The target is a carrier domain-containing protein from Bacteroidota, with this sequence: MTKDEIKAEIKGVIEPYVMQKELLDNLSDEIQLIGDLKINSAHVVDIVLDIEEKYDITIDDESINKMNTIGEAIEVILEKMKKD

The starting binder is a nanobody of 126 residues: EVQLVESGGGLVQPGGSLRLSCAASGFFSDYPGIIHWVRRAPGKGEELVARIYARRGRTYYADSVKGRFTISADISKNTAYLQMNSLRVEDTAVYYCARLGFDEEDDGLYVYLDHWGQGTLVTVSS

Here is the predicted structure of the unmutated complex.
């Protein structure tokens, strides 16, 4: 899958956790899940688990710590898909 | 306050089975509710054996134990379990349960195992 395809799918995964939906209109790689999208930090783990289920991948604790922006999340997903 | 107490270790022959328990008082009332089983063998570092997100039932297993070990949880009893079947000598280790905790950062989340039990010894020997 391309990075753009993954970004579009991630938008759907994170949308239930974003209170102000207009924040999703221009998702650049630099957008922060907590700082910019205002996602509750406890729900970031739920997002990680939703991603694991969607792509049938395993995201270890170390990788969770590297998924704080949209771009970082895409890179972790791409990396884990190669290793599965 | 979260407290983790492992039990169920012992001596078993190769091919045998054991069931480990982790009494996790105060744990499943806290979000996100993730328990790891980690083992340490003599002369080796830590190995993540299994992980469970109890509220969603999602599990992970190390390749070395897939198909032989099953992690589970009973939220009403505040207890996680590790069913170990077809045990091998190389499974000999001290087994710990540990909780995944997290801290907020300015722009993200940092996760780590913040509470550990005392460990329970599993010895697989003929």
């Amino acid at each position: 899958m391309t990075k753009d395809e993954i970004k579009a799918e991630i938008k759907g995964v994170i949308e239930p956790y974003v209170m102000q939906k207009e924040l999703l209109d221009n998702l650049s790689d630099e957008i922060q899940l907590i700082g910019d999208l205002k996602i509750n930090s406890a729900h970031v783990v739920d997002i990680v688990l939703d991603i694991e289920e969607k792509y049938d991948i395993t995201i270890d604790d170390e990788s969770i710590n590297k998924m704080n922006t949209i771009g970082e999340a895409i890179e972790v997903i791409l990396e884990k898909m190669k290793k599965d | 306050e979260v407290q983790l107490v492992e039990s169920g270790g012992g001596l078993v022959q190769p091919g045998g089975s054991l069931r480990l328990s982790c009494a996790a008082s105060g744990f499943f009332s806290d979000y996100p509710g993730i328990i790891h089983w980690v083992r340490r063998a003599p002369g080796k570092g830590e190995e993540l054996v299994a992980r469970i997100y109890a509220r969603r039932g999602r599990t992970y297993y190390a390749d070395s134990v897939k198909g032989r070990f099953t992690i589970s949880a009973d939220i009403s009893k505040n207890t996680a379990y590790l069913q170990m079947n077809s045990l091998r000598v190389e499974d000999t280790a001290v087994y710990y349960c540990a909780r995944l905790g997290f801290d907020e950062e300015d722009d993200g989340l940092y996760v780590y195992l913040d509470h550990w039990g005392q460990g329970t010894l599993v010895t697989v020997s003929s």

Residues are numbered sequentially along each chain, not by an antibody scheme. None of these binders has been made or tested, so the structures and binding effects are all predictions.

The site is largely helical and rich in acidic residues. The target's Ala42, Val44, Val45 and Leu49 offer a hydrophobic surface, with Asp46, Asp50, Glu52 and Glu53 alongside, and a loop through Ile57, Thr58 and Ile59 leads on to Asp61, Ile64 and Asn65. Of the nanobody's three binding loops, CDR1 starts out near target Ala42 and Asp46, CDR2 covers the acidic cluster and the adjoining loop, and CDR3 reaches from Ser41 across to Asn68. Each candidate is made from the current lead, the best design so far, and compared with it.

The first candidate carries Tyr31→Leu + Arg51→Glu + Leu113→Ser, one substitution in each loop, and is a far poorer predicted binder. In the starting design, binder Tyr31 rests against target Ala42 and hydrogen-bonds to Asp46, Arg51 forms salt bridges with target Glu52 and Asp61, and Leu113 grazes that same Asp61. The variant cannot be placed reliably on the target, so its contacts are unknown. Putting a negative charge beside acidic residues is a plausible cause, though the three changes cannot be separated.

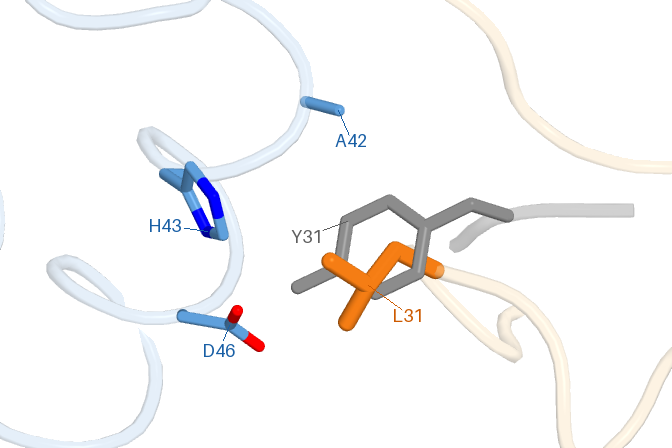
Tyr31→Leu is shown with the old side chain in gray, the new one in orange, and target Ala42, His43 and Asp46 in blue. In every panel, a dashed line is a polar contact in that particular model; only those that persist from model to model count as bonds in the text.

With Glu104→Asp + Glu105→Ile in CDR3, predicted binding is essentially unchanged. The shorter aspartate keeps the hydrogen bond to target Ser41, although it no longer packs against that residue. Binder position 105 has no lasting contact as either glutamate or isoleucine, which may be why such a change in chemistry matters little. The starting design remains the current lead.

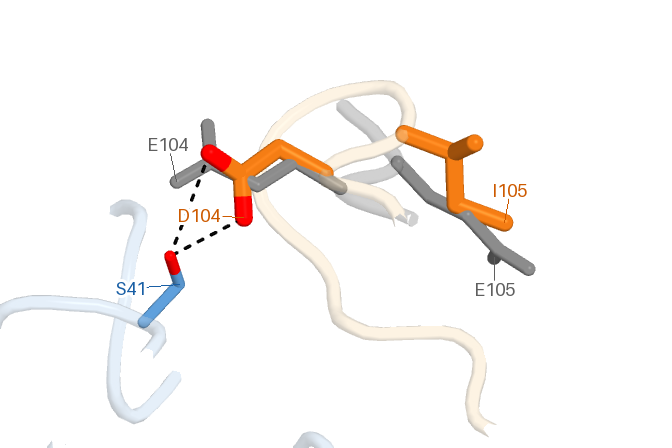
Glu104→Asp + Glu105→Ile is shown with target Ser41.

Tyr53→Val + Asp103→Tyr gives a better predicted binder. In CDR2, the compact valine packs against target Leu49, as the tyrosine did, while position 103 in CDR3 has no steady partner before or after. Elsewhere, binder Arg58 gains a salt bridge to target Asp56 and binder Leu109 meets target Val45, though binder Arg51 loses its bridge to target Asp61. A smaller residue at 53 may let the loops settle differently, but either substitution could be responsible. Both are carried forward.

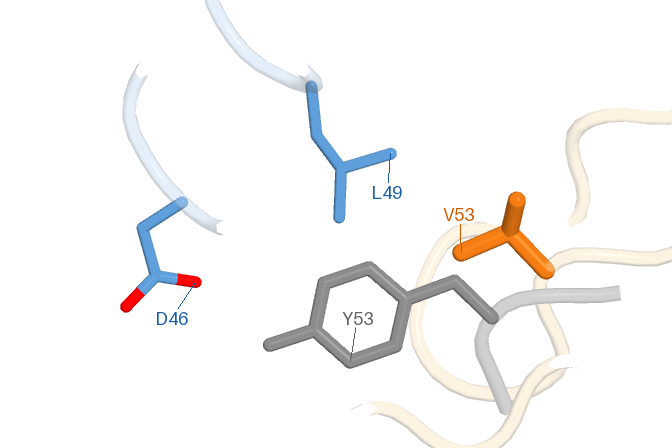
Tyr53→Val appears beside target Asp46 and Leu49.

Asp107→Glu leaves the modelled interaction about as strong as before. This CDR3 residue lies against target Gly35 in both forms. The extra methylene preserves the charge and finds no new partner, and the current lead keeps its aspartate.

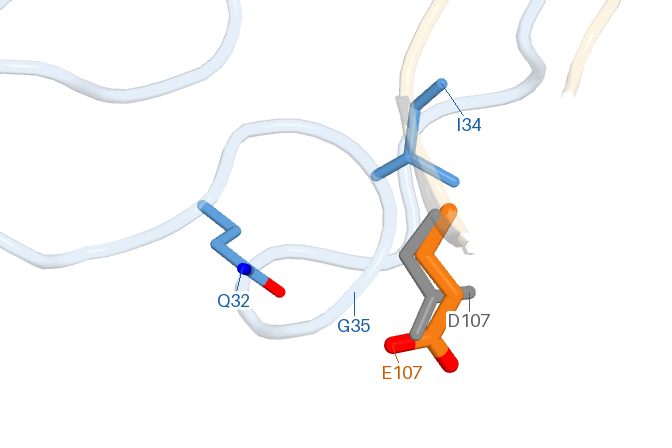
Asp107→Glu is drawn with target Gln32, Ile34 and Gly35.

Phe102→Tyr + Gly108→Pro, both in CDR3, is predicted to weaken binding greatly. In the current lead, Phe102 has no persistent contact and Gly108 only brushes target Ile34 and Asn68. No dependable binding pose emerges for the variant, so contacts cannot explain the result. Proline restricts the backbone far more than glycine and might distort the loop, but the tyrosine could also contribute.

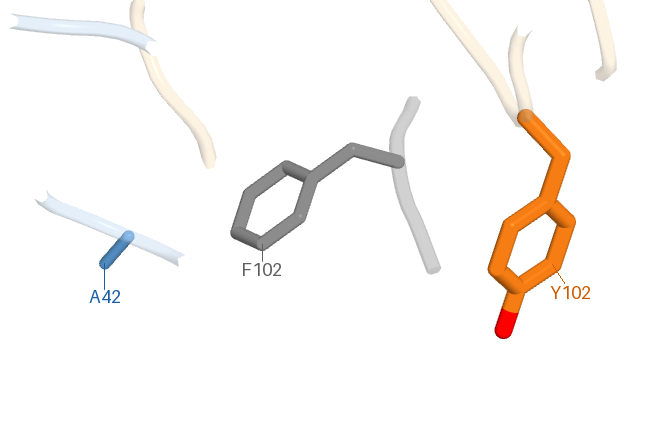
Phe102→Tyr is shown near target Ala42, with the variant laid onto the earlier design's pose.

The next candidate has Gly108→Arg alone, and predicted binding is improved. Where glycine hardly reached the target, arginine lies along target Asn68 and forms a salt bridge with Glu72. Its long aliphatic stem and charged tip seem well suited to extending the interface to another acidic residue. Arg108 joins the current lead.

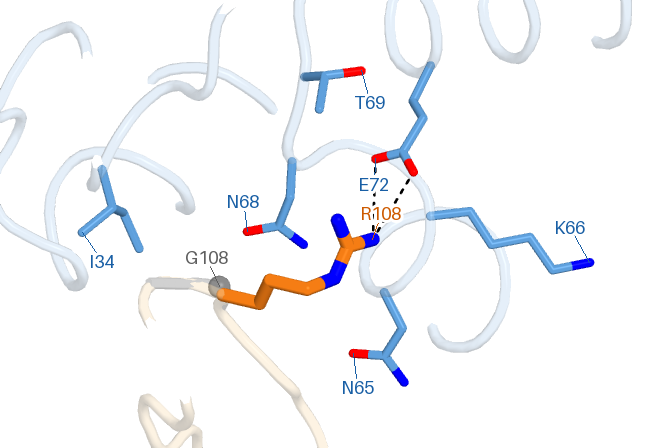
Gly108→Arg is drawn among target residues including Ile34, Asn65, Asn68 and Glu72.

With Arg51→Leu in CDR2, the modelled interaction gets much weaker. The arginine pairs with target Glu52 and donates a hydrogen bond to the backbone of Ile59. Leucine can do neither and makes no stable contact at all. New packing by binder Arg56 on target Glu53, and by binder Phe102 on target Val45, does not compensate. Because this substitution comes alone, it is good evidence that Arg51 matters to the predicted interface.

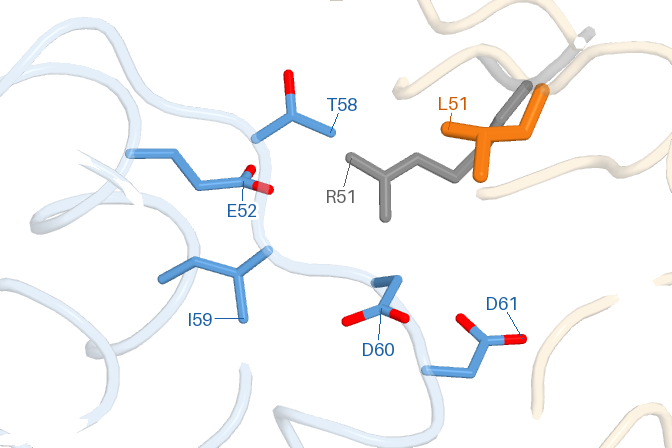
Arg51→Leu is shown with target Glu52 and the stretch from Thr58 to Asp61.

Ala54→Val + Phe102→Ile + Tyr110→Arg is predicted to strengthen binding. Binder Phe102, which by now rests on target Ala42, gives way to an isoleucine that sits against target Ser41 and Val45. Position 110 goes from packing on target Asn65 to skimming it, and position 54 in CDR2 has no regular contact either way. The branched isoleucine may fit the helix surface better, and added positive charge may suit an acidic target, but no single substitution can take the credit. All three enter the current lead.

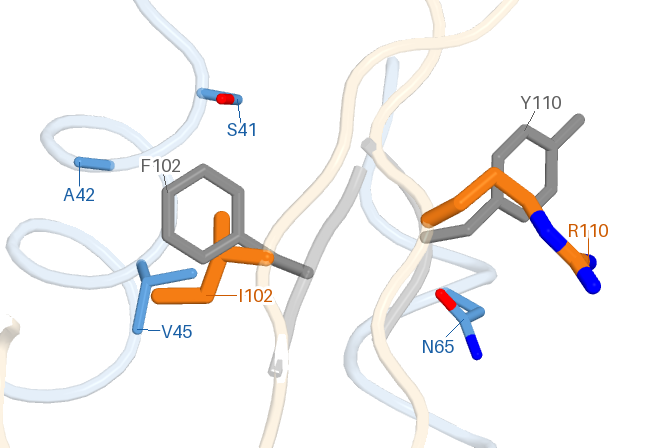
Phe102→Ile + Tyr110→Arg appears with target Ser41, Ala42, Val45 and Asn65.

Leu100→Val, in CDR3, makes a much poorer predicted binder. Leucine packs against target Asp61, which the shorter valine scarcely reaches. The effects spread: binder Arg51 and Arg56 lose their hydrogen bonds to the target backbone, and binder Ile102 leaves target Ser41, with some new contacts forming elsewhere. The length of leucine may help seat the surrounding interface, so even a conservative change can be costly.

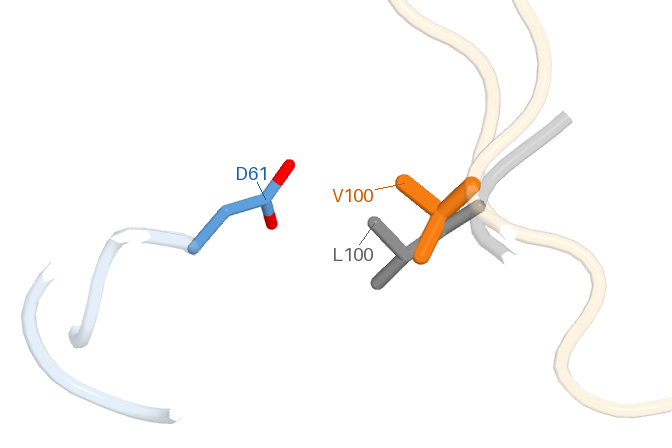
Leu100→Val is drawn next to target Asp61.

After Arg56→His in CDR2, predicted binding is reduced. Arginine here forms salt bridges with target Asp46, Asp50 and Glu53, hydrogen-bonds to the Asp46 backbone and lies across Leu49. Histidine, shorter and mostly neutral, retains only a glancing contact with Leu49. Binder Arg58 shifts toward target Leu49 and Glu53, but gives up its links to Asp56 and Ile57, so it apparently fills one gap by opening another.

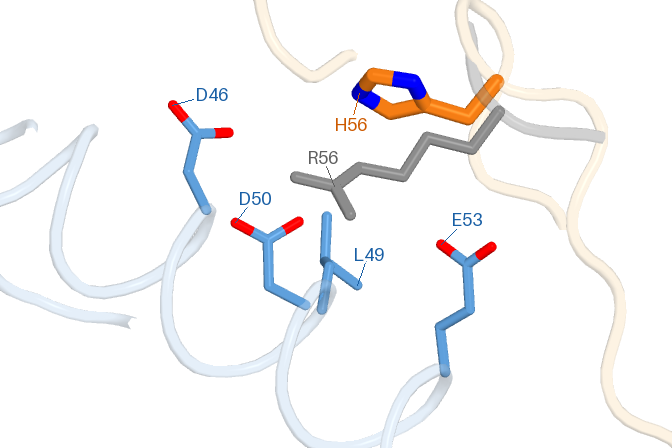
Arg56→His is shown with target Asp46, Leu49, Asp50 and Glu53.

The candidate with Arg108→Trp + Leu109→Met in CDR3 is a poorer predicted binder. Tryptophan still packs against target Asn68 but cannot form the salt bridge to Glu72. Methionine keeps the backbone hydrogen bond to target Asn68 and the packing on Ser41 and Val44, while trading Val45 for Ile34. The missing charge is the simplest explanation, although the methionine is not examined on its own.

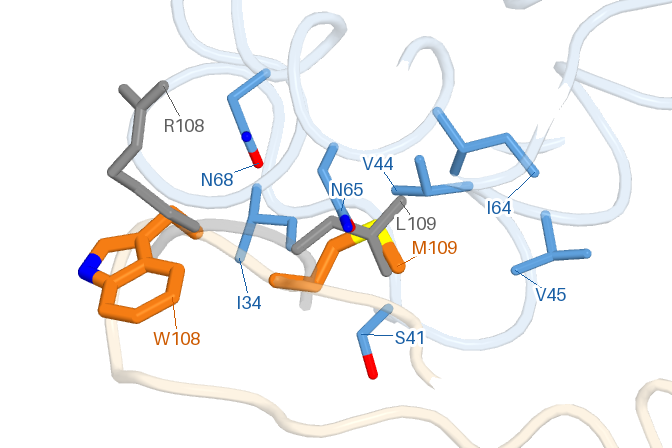
Arg108→Trp + Leu109→Met appears among target residues including Ile34, Ser41, Val44, Val45 and Asn68.

Arg51→Tyr + Val53→Met + Tyr103→His sharply reduces predicted binding. Tyrosine at 51 only grazes target Leu49 and Glu52, supplying neither the salt bridge nor the backbone hydrogen bond of arginine. Methionine at 53 still meets target Leu49, and histidine at 103 loses a faint contact with target Ser41. Binder Arg58, Leu109 and Val111 also shed contacts. Although the substitutions are mixed, the result agrees with the earlier replacements of Arg51.

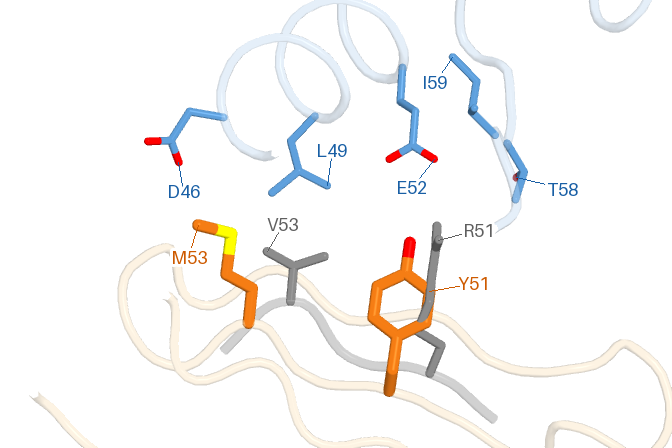
Arg51→Tyr + Val53→Met is drawn with target Asp46, Leu49, Glu52, Thr58 and Ile59.

Arg108→Gly restores the starting residue at this position, and the modelled interaction becomes far weaker. The salt bridge to target Glu72 disappears, and packing on Asn68 dwindles to a light touch. Along the same loop, binder Ile102, Glu104 and Asp107 lose their packing on target Ser41, Ile34 and Gly35, respectively. In the current lead, the arginine may therefore help hold CDR3 in place as well as making its own contacts.

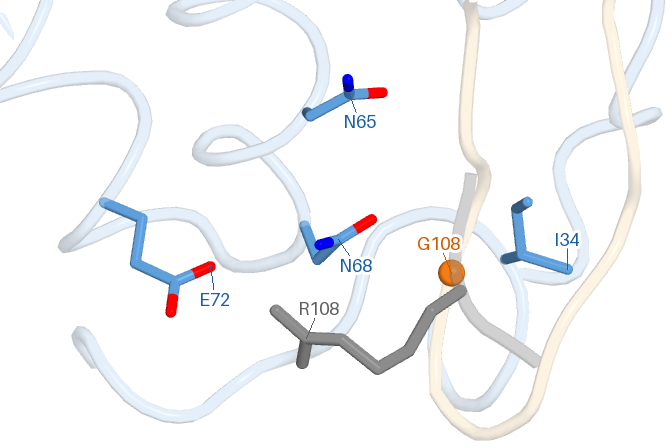
Arg108→Gly is shown near target Ile34, Asn65, Asn68 and Glu72.

Phe28→Thr + Ile102→Tyr + Tyr103→Asn is predicted to weaken binding. Position 28 in CDR1 has no sustained contact in either form. Tyrosine at 102 keeps the packing on target Ser41 and Val45 and adds Ala42, while position 103 loses only its marginal touch on target Ser41. These contacts do not explain the decline.

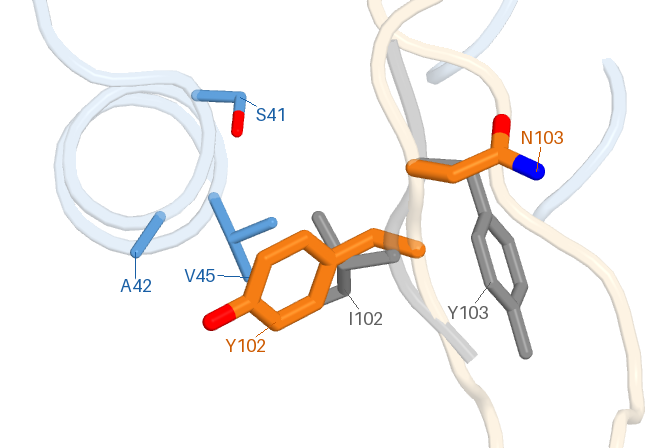
Ile102→Tyr + Tyr103→Asn appears beside target Ser41, Ala42 and Val45.

With Arg58→Leu + Ile102→Tyr, the modelled interaction gets weaker. Arg58 in CDR2 forms salt bridges with target Glu52 and Asp56 and a hydrogen bond to the backbone of Ile57, whereas leucine merely rests against Glu53. The tyrosine at 102 this time contacts target Ala42 in place of Ser41 and Val45. Losing the polar network probably hurts, but tyrosine at 102 is shared with the previous candidate and may carry its own cost.

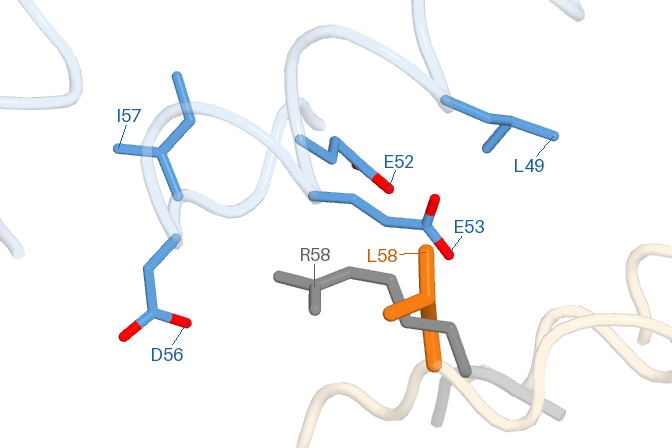
Arg58→Leu is drawn with target Leu49, Glu52, Glu53, Asp56 and Ile57.

For Gly33→Asn + Asp107→Asn, predicted binding is about the same. Position 33 in CDR1 engages no target residue consistently, and asparagine at 107 lies against target Gly35 just as aspartate does. Together with the earlier glutamate, this suggests that neither exact length nor negative charge is critical at 107. Neither substitution is kept.

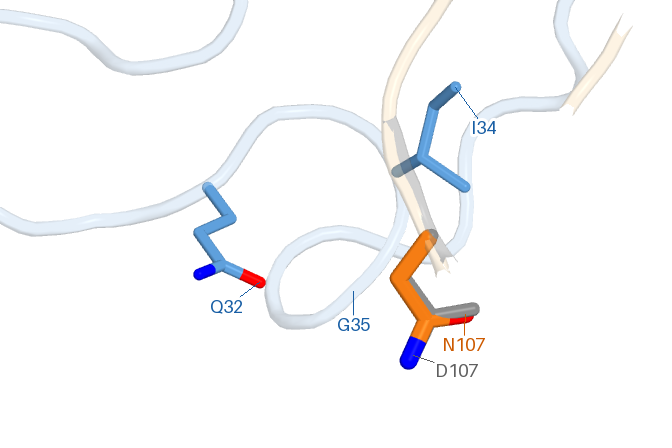
Asp107→Asn is shown with target Gln32, Ile34 and Gly35.

Arg58→Ile + Ile102→Phe + Arg110→Val yields a far poorer predicted binder. Isoleucine at 58 loses the arginine's polar contacts and hardly reaches target Glu52. Phenylalanine at 102 returns to target Ala42, leaving Ser41 and Val45, and position 110 remains at the fringe of target Asn65. Binder Arg108 also loses its salt bridge to target Glu72. Removing two positive charges opposite an acidic surface is a likely contributor, though the share of each substitution is unknown.

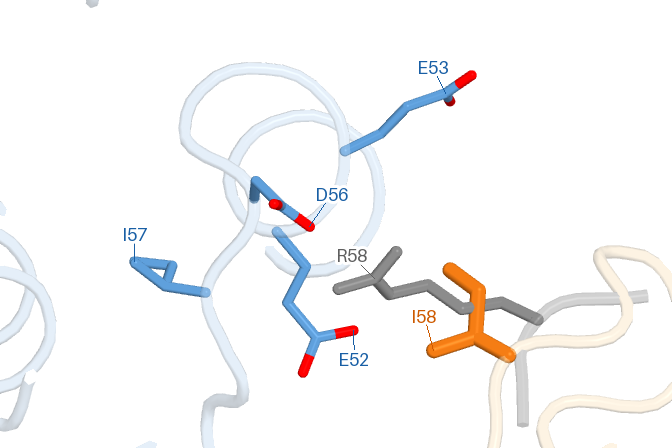
Arg58→Ile appears with target Glu52, Glu53, Asp56 and Ile57.

The combination Arg55→Lys + Tyr103→Met + Arg108→Tyr reduces predicted binding. The first two substitutions remove only slight contacts, with target Asp46 and Ser41 respectively. Tyrosine at 108 behaves like the earlier tryptophan, keeping the packing on target Asn68 without the salt bridge to Glu72. Both aromatic residues arrive with other changes, but together they suggest that bulk cannot stand in for charge here.

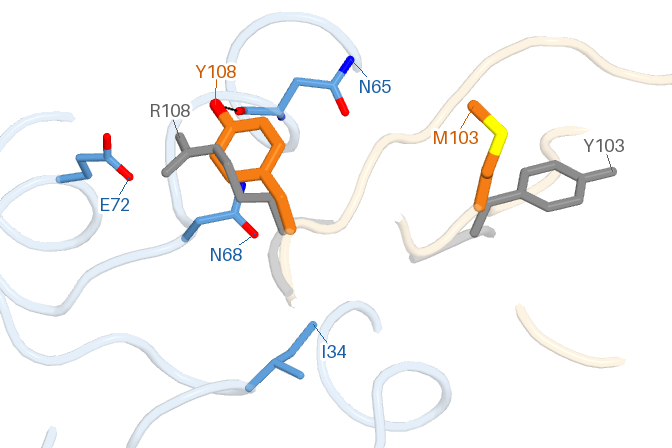
Tyr103→Met + Arg108→Tyr is drawn with target Ile34, Asn65, Asn68 and Glu72.

Arg56→Leu + Leu109→His is predicted to weaken binding severely. Leucine at 56 makes no lasting contact, forfeiting the salt bridges to target Asp46, Asp50 and Glu53. Histidine at 109 is well connected: it packs on target Ile34, Val44, Ile64 and Asn68 and hydrogen-bonds to Asn68 and the Ile64 backbone, though it leaves Ser41 and Val45. Binder Leu100 also comes away from target Asp61. The histidine's new contacts may simply fail to offset the lost arginine, or they may draw CDR3 into a less favorable position.

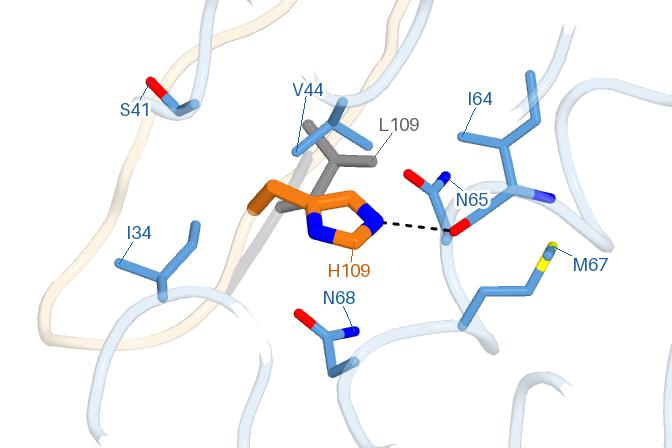
Leu109→His is shown among target residues including Ile34, Ser41, Val44, Ile64 and Asn68.

The best design overall is the eighth candidate, which has accumulated Tyr53→Val + Ala54→Val + Phe102→Ile + Asp103→Tyr + Gly108→Arg + Tyr110→Arg. It is a far better predicted binder than the starting nanobody, and its interface is modelled with moderate confidence.

Its sequence is: EVQLVESGGGLVQPGGSLRLSCAASGFFSDYPGIIHWVRRAPGKGEELVARIVVRRGRTYYADSVKGRFTISADISKNTAYLQMNSLRVEDTAVYYCARLGIYEEDDRLRVYLDHWGQGTLVTVSS

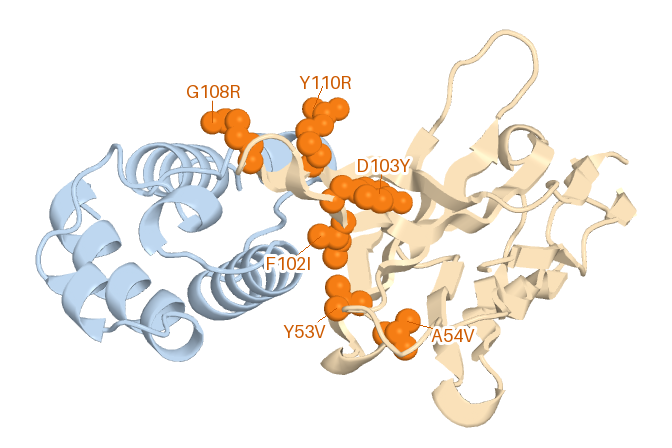
The whole final complex is shown with the target in pale blue, the binder in pale orange, and the side chains that differ from the start as orange spheres.

Against this target, the predictions favor long, positively charged side chains that reach specific acidic residues. In CDR2, binder Arg51 pairs with target Glu52, Arg56 with target Asp46, Asp50 and Glu53, and Arg58 with target Glu52 and Asp56, and each also hydrogen-bonds to the target backbone. In CDR3, Arg108 extends the pattern to target Glu72. Single substitutions support arginine at 51, 56 and 108, while the evidence at 58 comes from combinations.

Between these charges, the predictions favor aliphatic side chains of suitable length. The clearest case is binder Leu100 against target Asp61, where valine appears too short. Less firmly established are Val53 on target Leu49, Ile102 on target Ser41 and Val45, and Leu109 on target Ser41, Val44 and Val45. The binder's backbone at 109 and 111 adds hydrogen bonds to target Asn68 and Asn65, while binder positions 33, 104, 105 and 107 tolerate the changes tried.

The predictions argue against replacing the interface arginines with neutral or acidic residues and against shortening Leu100. More tentatively, they disfavor proline at 108 and an aromatic ring at 102. In these candidates, extra packing never makes up for the predicted binding lost when one of those four arginines is removed.